User: The target is the Na+-translocating membrane potential-generating system MpsC domain-containing protein from Pleurocapsales, possibly just one domain of it: MNKKVIRTKEIENLLSQKIRDAYQDRLEHKLDKVSYKLFDHTLVVMLEGITTSPEKVLRNNDRIYLANQVREVIDNVMQSQIQEIIEEVFDIKVVDFLSDTTIDNNLTGAIAIFEFKPNSI

The starting binder is a nanobody, numbered sequentially along its chain: QVQLVESGGGLVQPGGSLRLSCAASRSFTPFDPLGWYRQAPGKERESVASHITPNYTSYADSVKGRFTISRDNAKNTVYLQMNSLKPEDTAVYYCTTLDYRTLEESWGQGTQVTVSS

Predicted complex (target, then binder):
């Protein structure tokens, strides 16, 4: 049985695979889940399971300031990787990219705003 | 909503080639999947080839290496180049797209491809 949702799931699988590969290649880290929502000219990406093993060691030994510095570097590097993936997948320029991580929820959220405006009639 | 019109079907001998065209009444967005489906008599409609996104395509195993999907955004047109045609490719071929905002499907009326000796 073919469902209309199958096509949107293919896009989710494609983005998930590319973002997971970037985390594996750059950080040797496996994400728990990658999900996305596209509305108008905005793409929201949610990454679950972003805390790396070295970060957990630092936090478990009360080295919170150092762990936060590591997280800041990771987020900066991965932000550019995620933006490049999105631009390549959709063949469109991202004009604004916002991301942040909530360590307590083991979650990174990213928002990509595209230059392209959907057609309307 | 969007009007899709297929053309280029016909009768062809096995091993021959055809190029299908699908003209749209308005521009495609990068977020709208585009594709070709086909339906043979007595069978369910099946996916043949699609642009999942502008840079990523998918093909049914039965057509890989023989069929090529392409698009011309300036002309609002999607193409299906069909080479090395087999009798099993006989079907009505439909162009389709999905509006990413509303999730509404649009389908053309279809074009008949018949491959027989």
């Amino acid at each position: 049985m073919n469902k209309k949702v199958i096509r949107t799931k293919e896009i989710e699988n494609l983005l998930s695979q590319k973002i997971r590969d970037a985390y594996q290649d750059r950080l040797e880290h496996k994400l728990d889940k990658v999900s996305y929502k596209l509305f108008d000219h905005t793409l929201v990406v949610m990454l679950e399971g972003i805390t790396t093993s070295p970060e957990k060691v630092l936090r478990n030994n009360d080295r919170i300031y150092l762990a936060n510095q590591v997280r800041e570097v990771i987020d900066n590097v991965m932000q550019s990787q995620i933006q490049e993936i999105i631009e390549e997948v959709f063949d469109i320029k991202v004009v604004d990219f916002l991301s942040d991580t909530t360590i307590d929820n083991n979650l990174t959220g990213a928002i990509a705003i595209f230059e392209f405006k959907p057609n309307s009639i | 909503q969007v009007q899709l019109v297929e053309s280029g079907g016909g009768l062809v001998q096995p091993g021959g080639s055809l190029r299908l065209s699908c003209a749209a009444s308005r521009s495609f967005t990068p977020f709208d999947p585009l594709g070709w489906y086909r339906q043979a008599p007595g069978k369910e409609r099946e996916s043949v080839a699609s642009h999942i996104t502008p840079n990523y395509t998918s093909y049914a195993d039965s057509v890989k290496g023989r069929f090529t999907i392409s698009r011309d955004n300036a002309k609002n047109t999607v193409y299906l180049q069909m080479n090395s045609l087999k009798p099993e490719d006989t079907a009505v071929y439909y162009c389709t797209t999905l509006d990413y905002r509303t999730l509404e499907e649009s389908w053309g009326q279809g074009t008949q491809v018949t491959v027989s000796s």

Where does it sit?

Reply: Its CDR loops cover the target's helical stretches around Arg7 and Val89, plus nearby strand residues such as Leu38 and Phe114. All structures and outcomes here come from computed predictions, not measurements.

User: The first trial is Ser58→Gly in the binder's CDR2, where the serine has no steady target contact. What happens?

Reply: Predicted affinity falls sharply, and the binder has no reliable placement. Contacts don't explain this, though glycine may loosen the backbone.

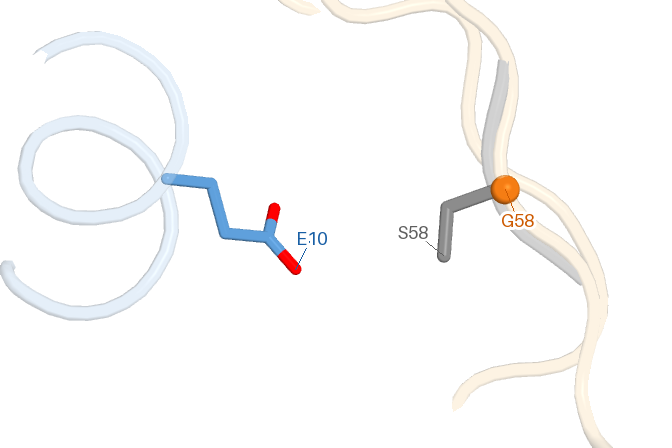
Ser58→Gly near target Glu10, overlaid on the earlier pose, with the old side chain gray, the new orange and target residues blue. In every panel, a dashed line is a polar contact in that particular model; a bond that most other predictions lack is treated as absent in the text.

User: What about Phe31→Leu, Pro54→Leu and Thr96→Gln together? In CDR1, Phe31 rests on target Leu38, Phe90 and Phe114. CDR2's Pro54 meets target Phe90 and Asp91, and CDR3's Thr96 hydrogen-bonds to target Arg7.

Reply: The fall in predicted affinity is large, and the pose becomes uncertain. Lost aromatic packing or loop rigidity could be responsible, but no mutation is isolated.

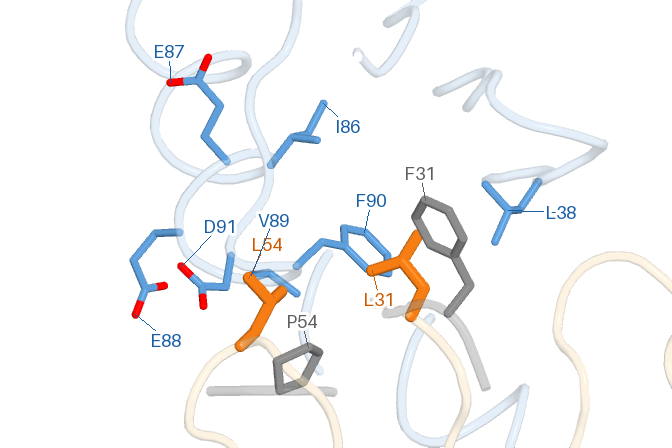
Phe31→Leu and Pro54→Leu overlaid on the earlier pose, near target Leu38, Phe90 and Asp91.

User: And Phe28→Tyr, Pro54→Thr and Thr96→Ile? CDR1's Phe28 has no lasting contact, and the others touch the target as just described.

Reply: Again predicted affinity falls steeply, with no dependable pose. Both sets replace Pro54 and Thr96, suggesting that at least one matters.

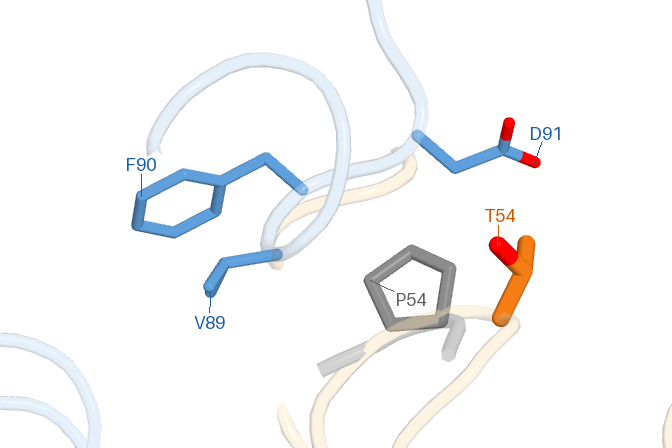
Pro54→Thr overlaid on the earlier pose, beside target Val89, Phe90 and Asp91.

User: How does Pro30→Trp fare? This CDR1 proline leans on target Phe116.

Reply: Predicted affinity falls a long way, and the binder's position is unclear. Tryptophan may be too bulky, or the loop may need proline's stiffness.

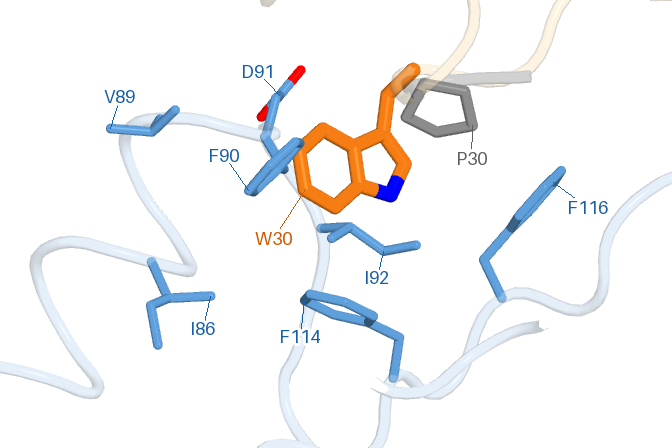
Pro30→Trp overlaid on the earlier pose, near target Phe90, Ile92 and Phe116.

User: Next is Arg101→Gly in CDR3. The arginine only grazes target Asp40, Pro118 and Asn119.

Reply: Predicted affinity rises, making this the best design so far. Gly101 just brushes target Lys37 and Leu38. Binder Tyr100 gives up its hydrogen bond to the backbone of target Asp40, but gains one to Glu12 and settles against Thr8 and Ile11. Binder Thr29 and Pro30 leave target Phe116. Glycine probably frees the loop to seat Tyr100 against the helix.

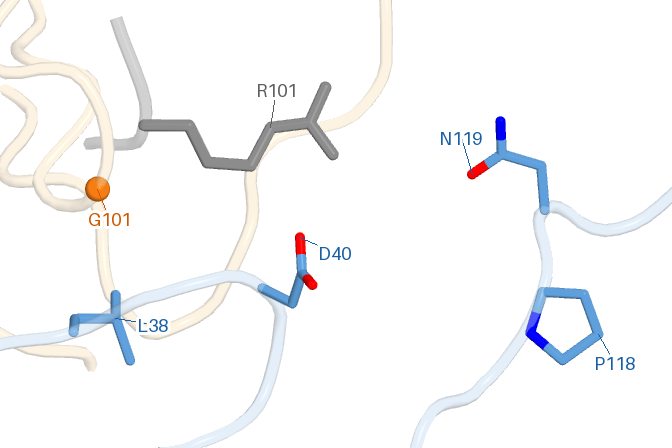
Arg101→Gly near target Leu38, Asp40, Pro118 and Asn119.

User: With Gly101 carried forward, what does Asn55→Arg do? This CDR2 asparagine hydrogen-bonds to the backbone of target Glu88 and touches Asp91.

Reply: It brings a large fall in predicted affinity and an unreliable pose. In this design, arginine's attraction to the nearby acids may not make up for losing the short hydrogen bond.

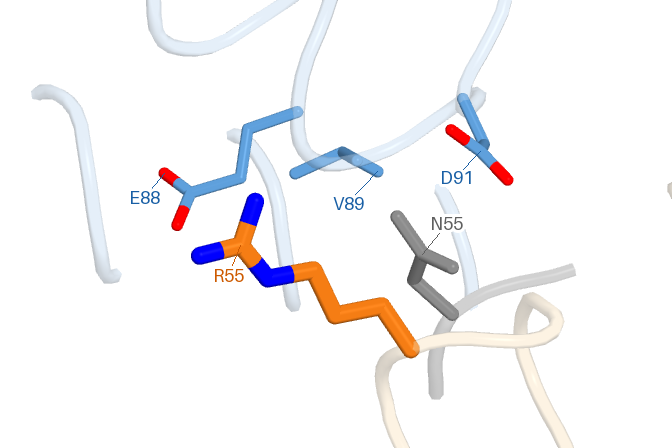
Asn55→Arg beside target Glu88, Val89 and Asp91.

User: And Phe31→Tyr? The ring now lies among target Leu38, Phe90, Ile92 and Phe114.

Reply: Predicted affinity falls heavily, and no clear pose emerges. The added hydroxyl likely suits this hydrophobic pocket poorly.

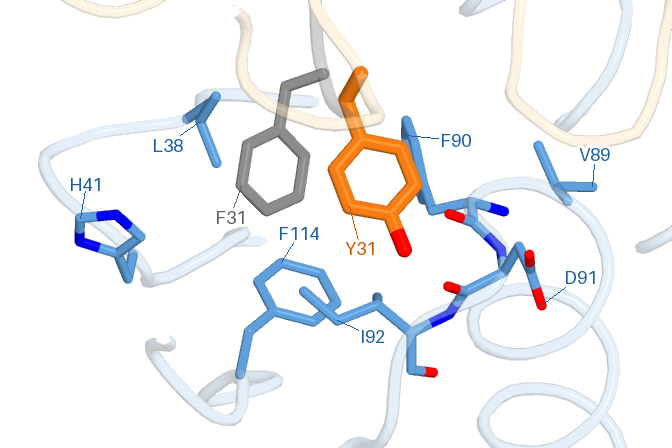
Phe31→Tyr overlaid on the earlier pose, among target Leu38, Phe90, Ile92 and Phe114.

User: What of Leu98→Phe, Gly101→Arg and Leu103→Gly, all in CDR3? Leu98 lies against target Lys4 and Arg7. Gly101 skims target Lys37 and Leu38, and Leu103 skims Lys4 and Thr8.

Reply: Together they make predicted affinity fall sharply. Phe98 keeps the same partners, Gly103 grazes target Lys4, and Arg101 forms a salt bridge with target Asp40 and touches Ile121. However, binder Tyr100 loses target Thr8 and its bond to Glu12, and binder Pro33 loses Ile11. Restoring arginine plausibly undoes the earlier gain, though the other mutations may contribute.

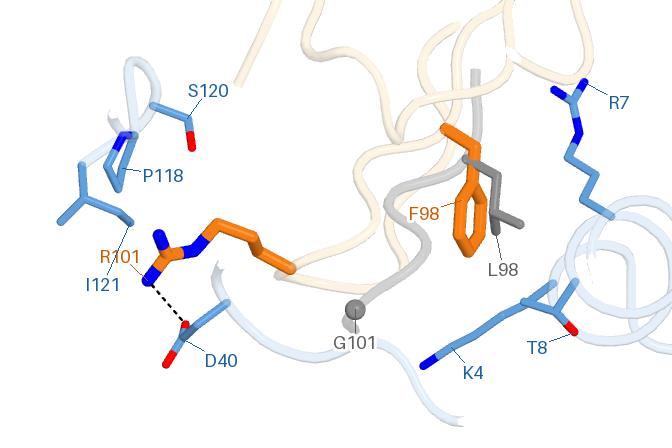
Leu98→Phe and Gly101→Arg near target Lys4, Arg7, Asp40 and Ile121.

User: Then Ile52→Arg, Pro54→Leu and Tyr100→Leu? CDR2's Ile52 covers target Glu10 and Ile11, and Pro54 meets Phe90 and Asp91. Tyr100 touches target Thr8, Ile11 and Leu38 and hydrogen-bonds to Glu12.

Reply: Predicted affinity falls far, leaving no trustworthy pose. Each mutation alters a packing residue, so any could be the cause.

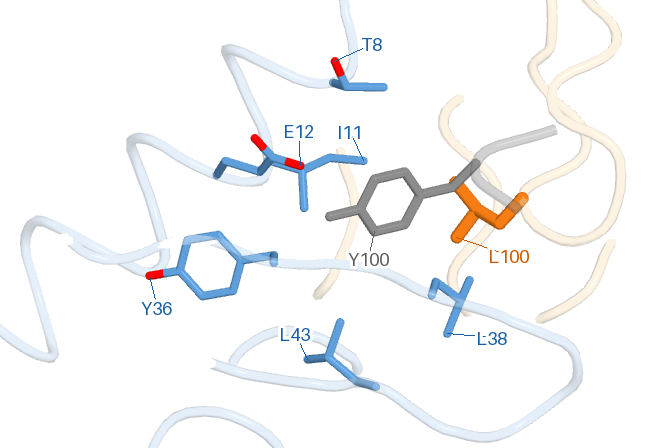
Tyr100→Leu overlaid on the earlier pose, near target Thr8, Ile11, Glu12 and Leu38.

User: What about Tyr100→His alone, starting from those same contacts?

Reply: The result is a steep fall in predicted affinity, with the placement in doubt. Histidine is shorter and more polar, so it probably cannot both cover the hydrophobic surface and reach target Glu12.

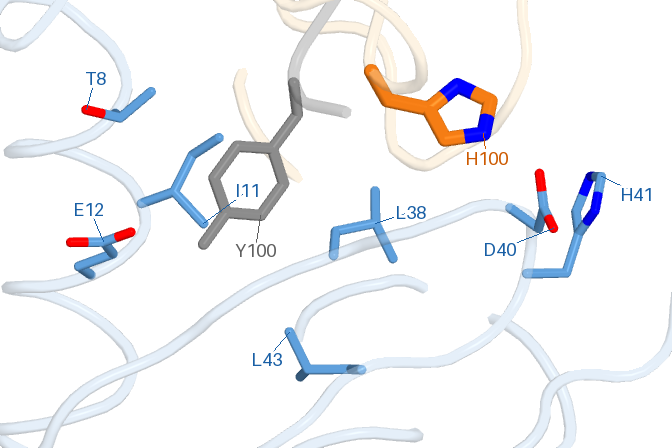
Tyr100→His overlaid on the earlier pose, near target Ile11, Glu12 and Leu38.

User: How about Pro33→Tyr in CDR1? The proline currently touches target Ile11.

Reply: Predicted affinity rises, and this becomes the best design so far. Tyr33 lies against target Arg7, while binder Pro30 gains contact with target Phe90 and Ile92. Binder Thr96 stops leaning on Arg7, and Tyr100 loses target Thr8 and its bond to Glu12. An aromatic ring suits arginine's long, flat-ended side chain, which, with Pro30's packing, may outweigh those losses.

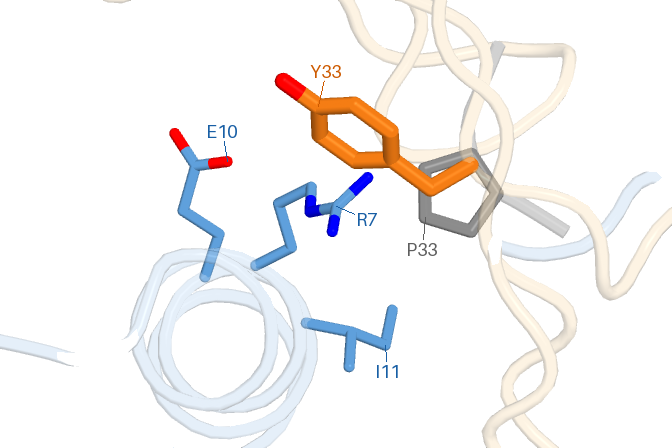
Pro33→Tyr beside target Arg7, Glu10 and Ile11.

User: With Tyr33 in place, how does Phe31→Tyr fare? Phe31 still sits among target Leu38, Phe90, Ile92 and Phe114.

Reply: Predicted affinity falls sharply here too. Tyr31 hydrogen-bonds to target His41, but both it and binder Pro30 lose target Phe90. Satisfying the hydroxyl seems to cost more valuable hydrophobic packing.

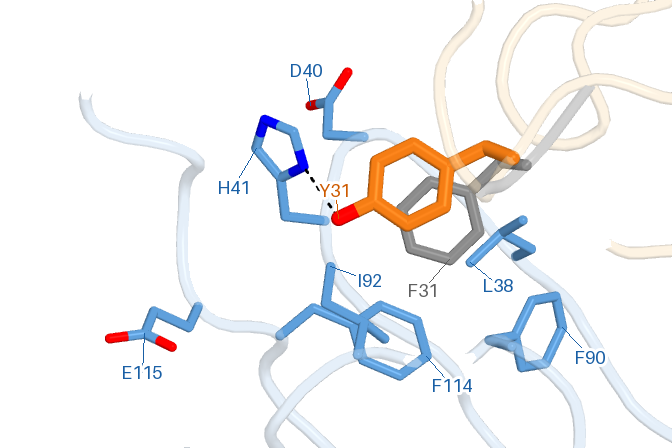
Phe31→Tyr near target Leu38, His41, Phe90 and Phe114.

User: And Asn55→Tyr, replacing the asparagine that bonds to target Glu88's backbone and touches Asp91?

Reply: There is a large fall in predicted affinity, and the pose is unresolved. Tyrosine likely forfeits that bond without offering a charge to pair with Asp91.

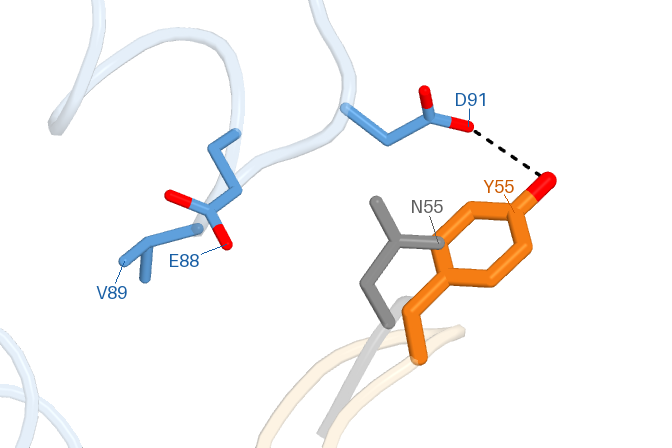
Asn55→Tyr beside target Glu88, Val89 and Asp91.

User: What does Thr53→Val do? This CDR2 threonine hydrogen-bonds to the backbone of target Val89 and nestles against Val89 and Phe90.

Reply: Predicted affinity falls steeply, without a convincing pose. Valine has nearly the same shape but no hydroxyl, which points to the hydrogen bond as an anchor.

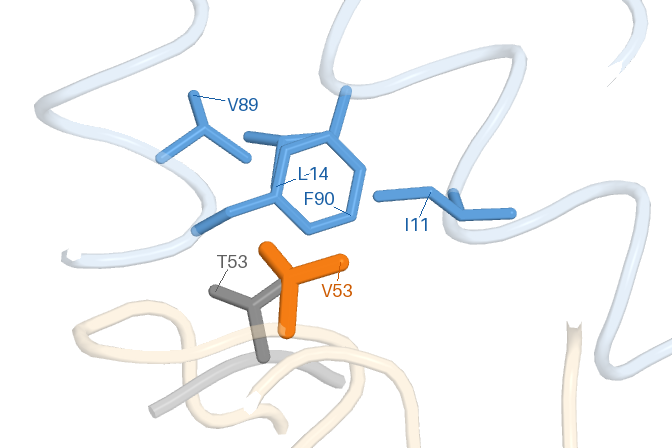
Thr53→Val overlaid on the earlier pose, near target Val89 and Phe90.

User: And Leu103→His? The leucine's backbone now hydrogen-bonds to target Lys4.

Reply: Predicted affinity is essentially unchanged, so the best design so far keeps leucine. His103 makes the same backbone bond, suggesting that the side chain contributes little.

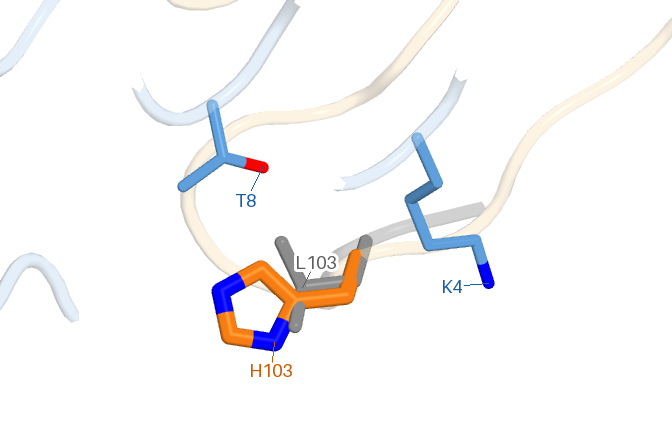
Leu103→His near target Lys4 and Thr8.

User: What about Asn55→Arg, Leu103→His and Glu105→Asp together? Asn55 bonds to target Glu88's backbone and touches Asp91, and Leu103 bonds to Lys4. CDR3's Glu105 touches target Lys4 and forms a salt bridge with Arg7.

Reply: Predicted affinity rises, and all three are kept. Arg55 trades the backbone bond for a salt bridge with target Asp91, while His103 only grazes Lys4 and Thr8. Asp105 retains its contacts and also packs against target Arg7. Binder Tyr33 gains target Glu10 and Ile11, hydrogen-bonding to Glu10. Better charge pairing may explain the rise, but no single mutation can be credited. Arg55 alone lowers predicted affinity in the earlier design, so it may depend on Tyr33 or the accompanying mutations.

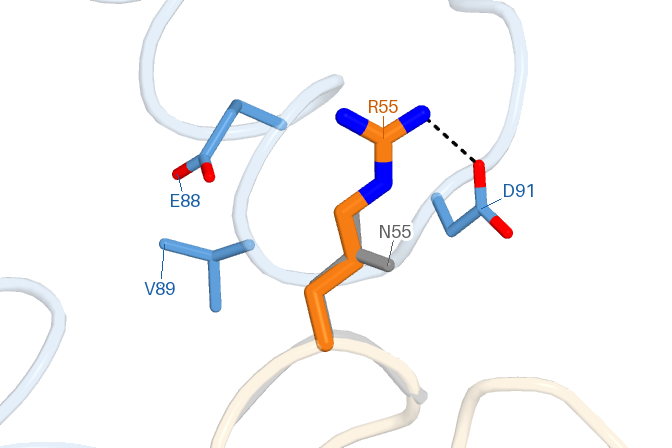
Asn55→Arg near target Glu88, Val89 and Asp91.

User: Which design is best overall?

Reply: That last one, carrying Pro33→Tyr, Asn55→Arg, Arg101→Gly, Leu103→His and Glu105→Asp. Its modelled interface is confident, and its predicted affinity is far above the start: QVQLVESGGGLVQPGGSLRLSCAASRSFTPFDYLGWYRQAPGKERESVASHITPRYTSYADSVKGRFTISRDNAKNTVYLQMNSLKPEDTAVYYCTTLDYGTHEDSWGQGTQVTVSS

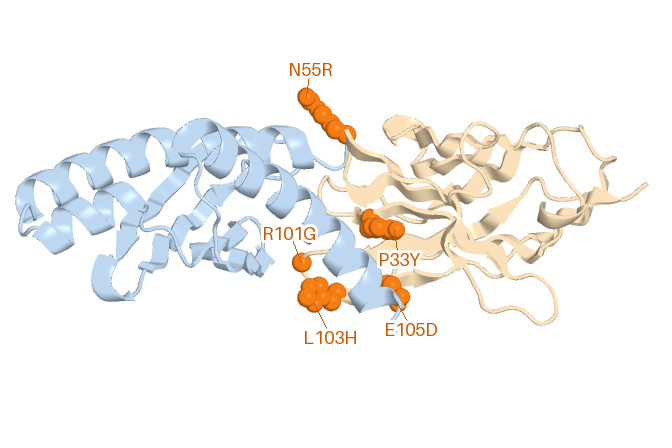
The final complex, with the target pale blue, the binder pale orange and the changed side chains as orange spheres.

User: So what does this target want from a binder?

Reply: The predictions favor phenylalanine at binder position 31, in the target's hydrophobic pocket of Leu38, Phe90, Ile92 and Phe114, with compact Pro30 alongside. They also favor Thr53's hydroxyl for the backbone of target Val89.

Along the target's first helix, they favor tyrosine at binder position 33, by Arg7 and Glu10, and at 100, by Ile11 and Glu12, with glycine at 101. An acid at binder position 105 pairs with target Arg7. Position 55 takes asparagine for target Glu88's backbone or, in the final combination, arginine for Asp91. Position 103 accepts leucine or histidine.

Binder Ile52, Pro54, Tyr56, Thr96 and Leu98 also carry the interface, though none is tested alone. The predictions argue against bulk at 30, a hydroxyl at 31, valine at 53, tyrosine at 55, glycine at 58 and histidine at 100, and against gaining a polar contact at the expense of established packing.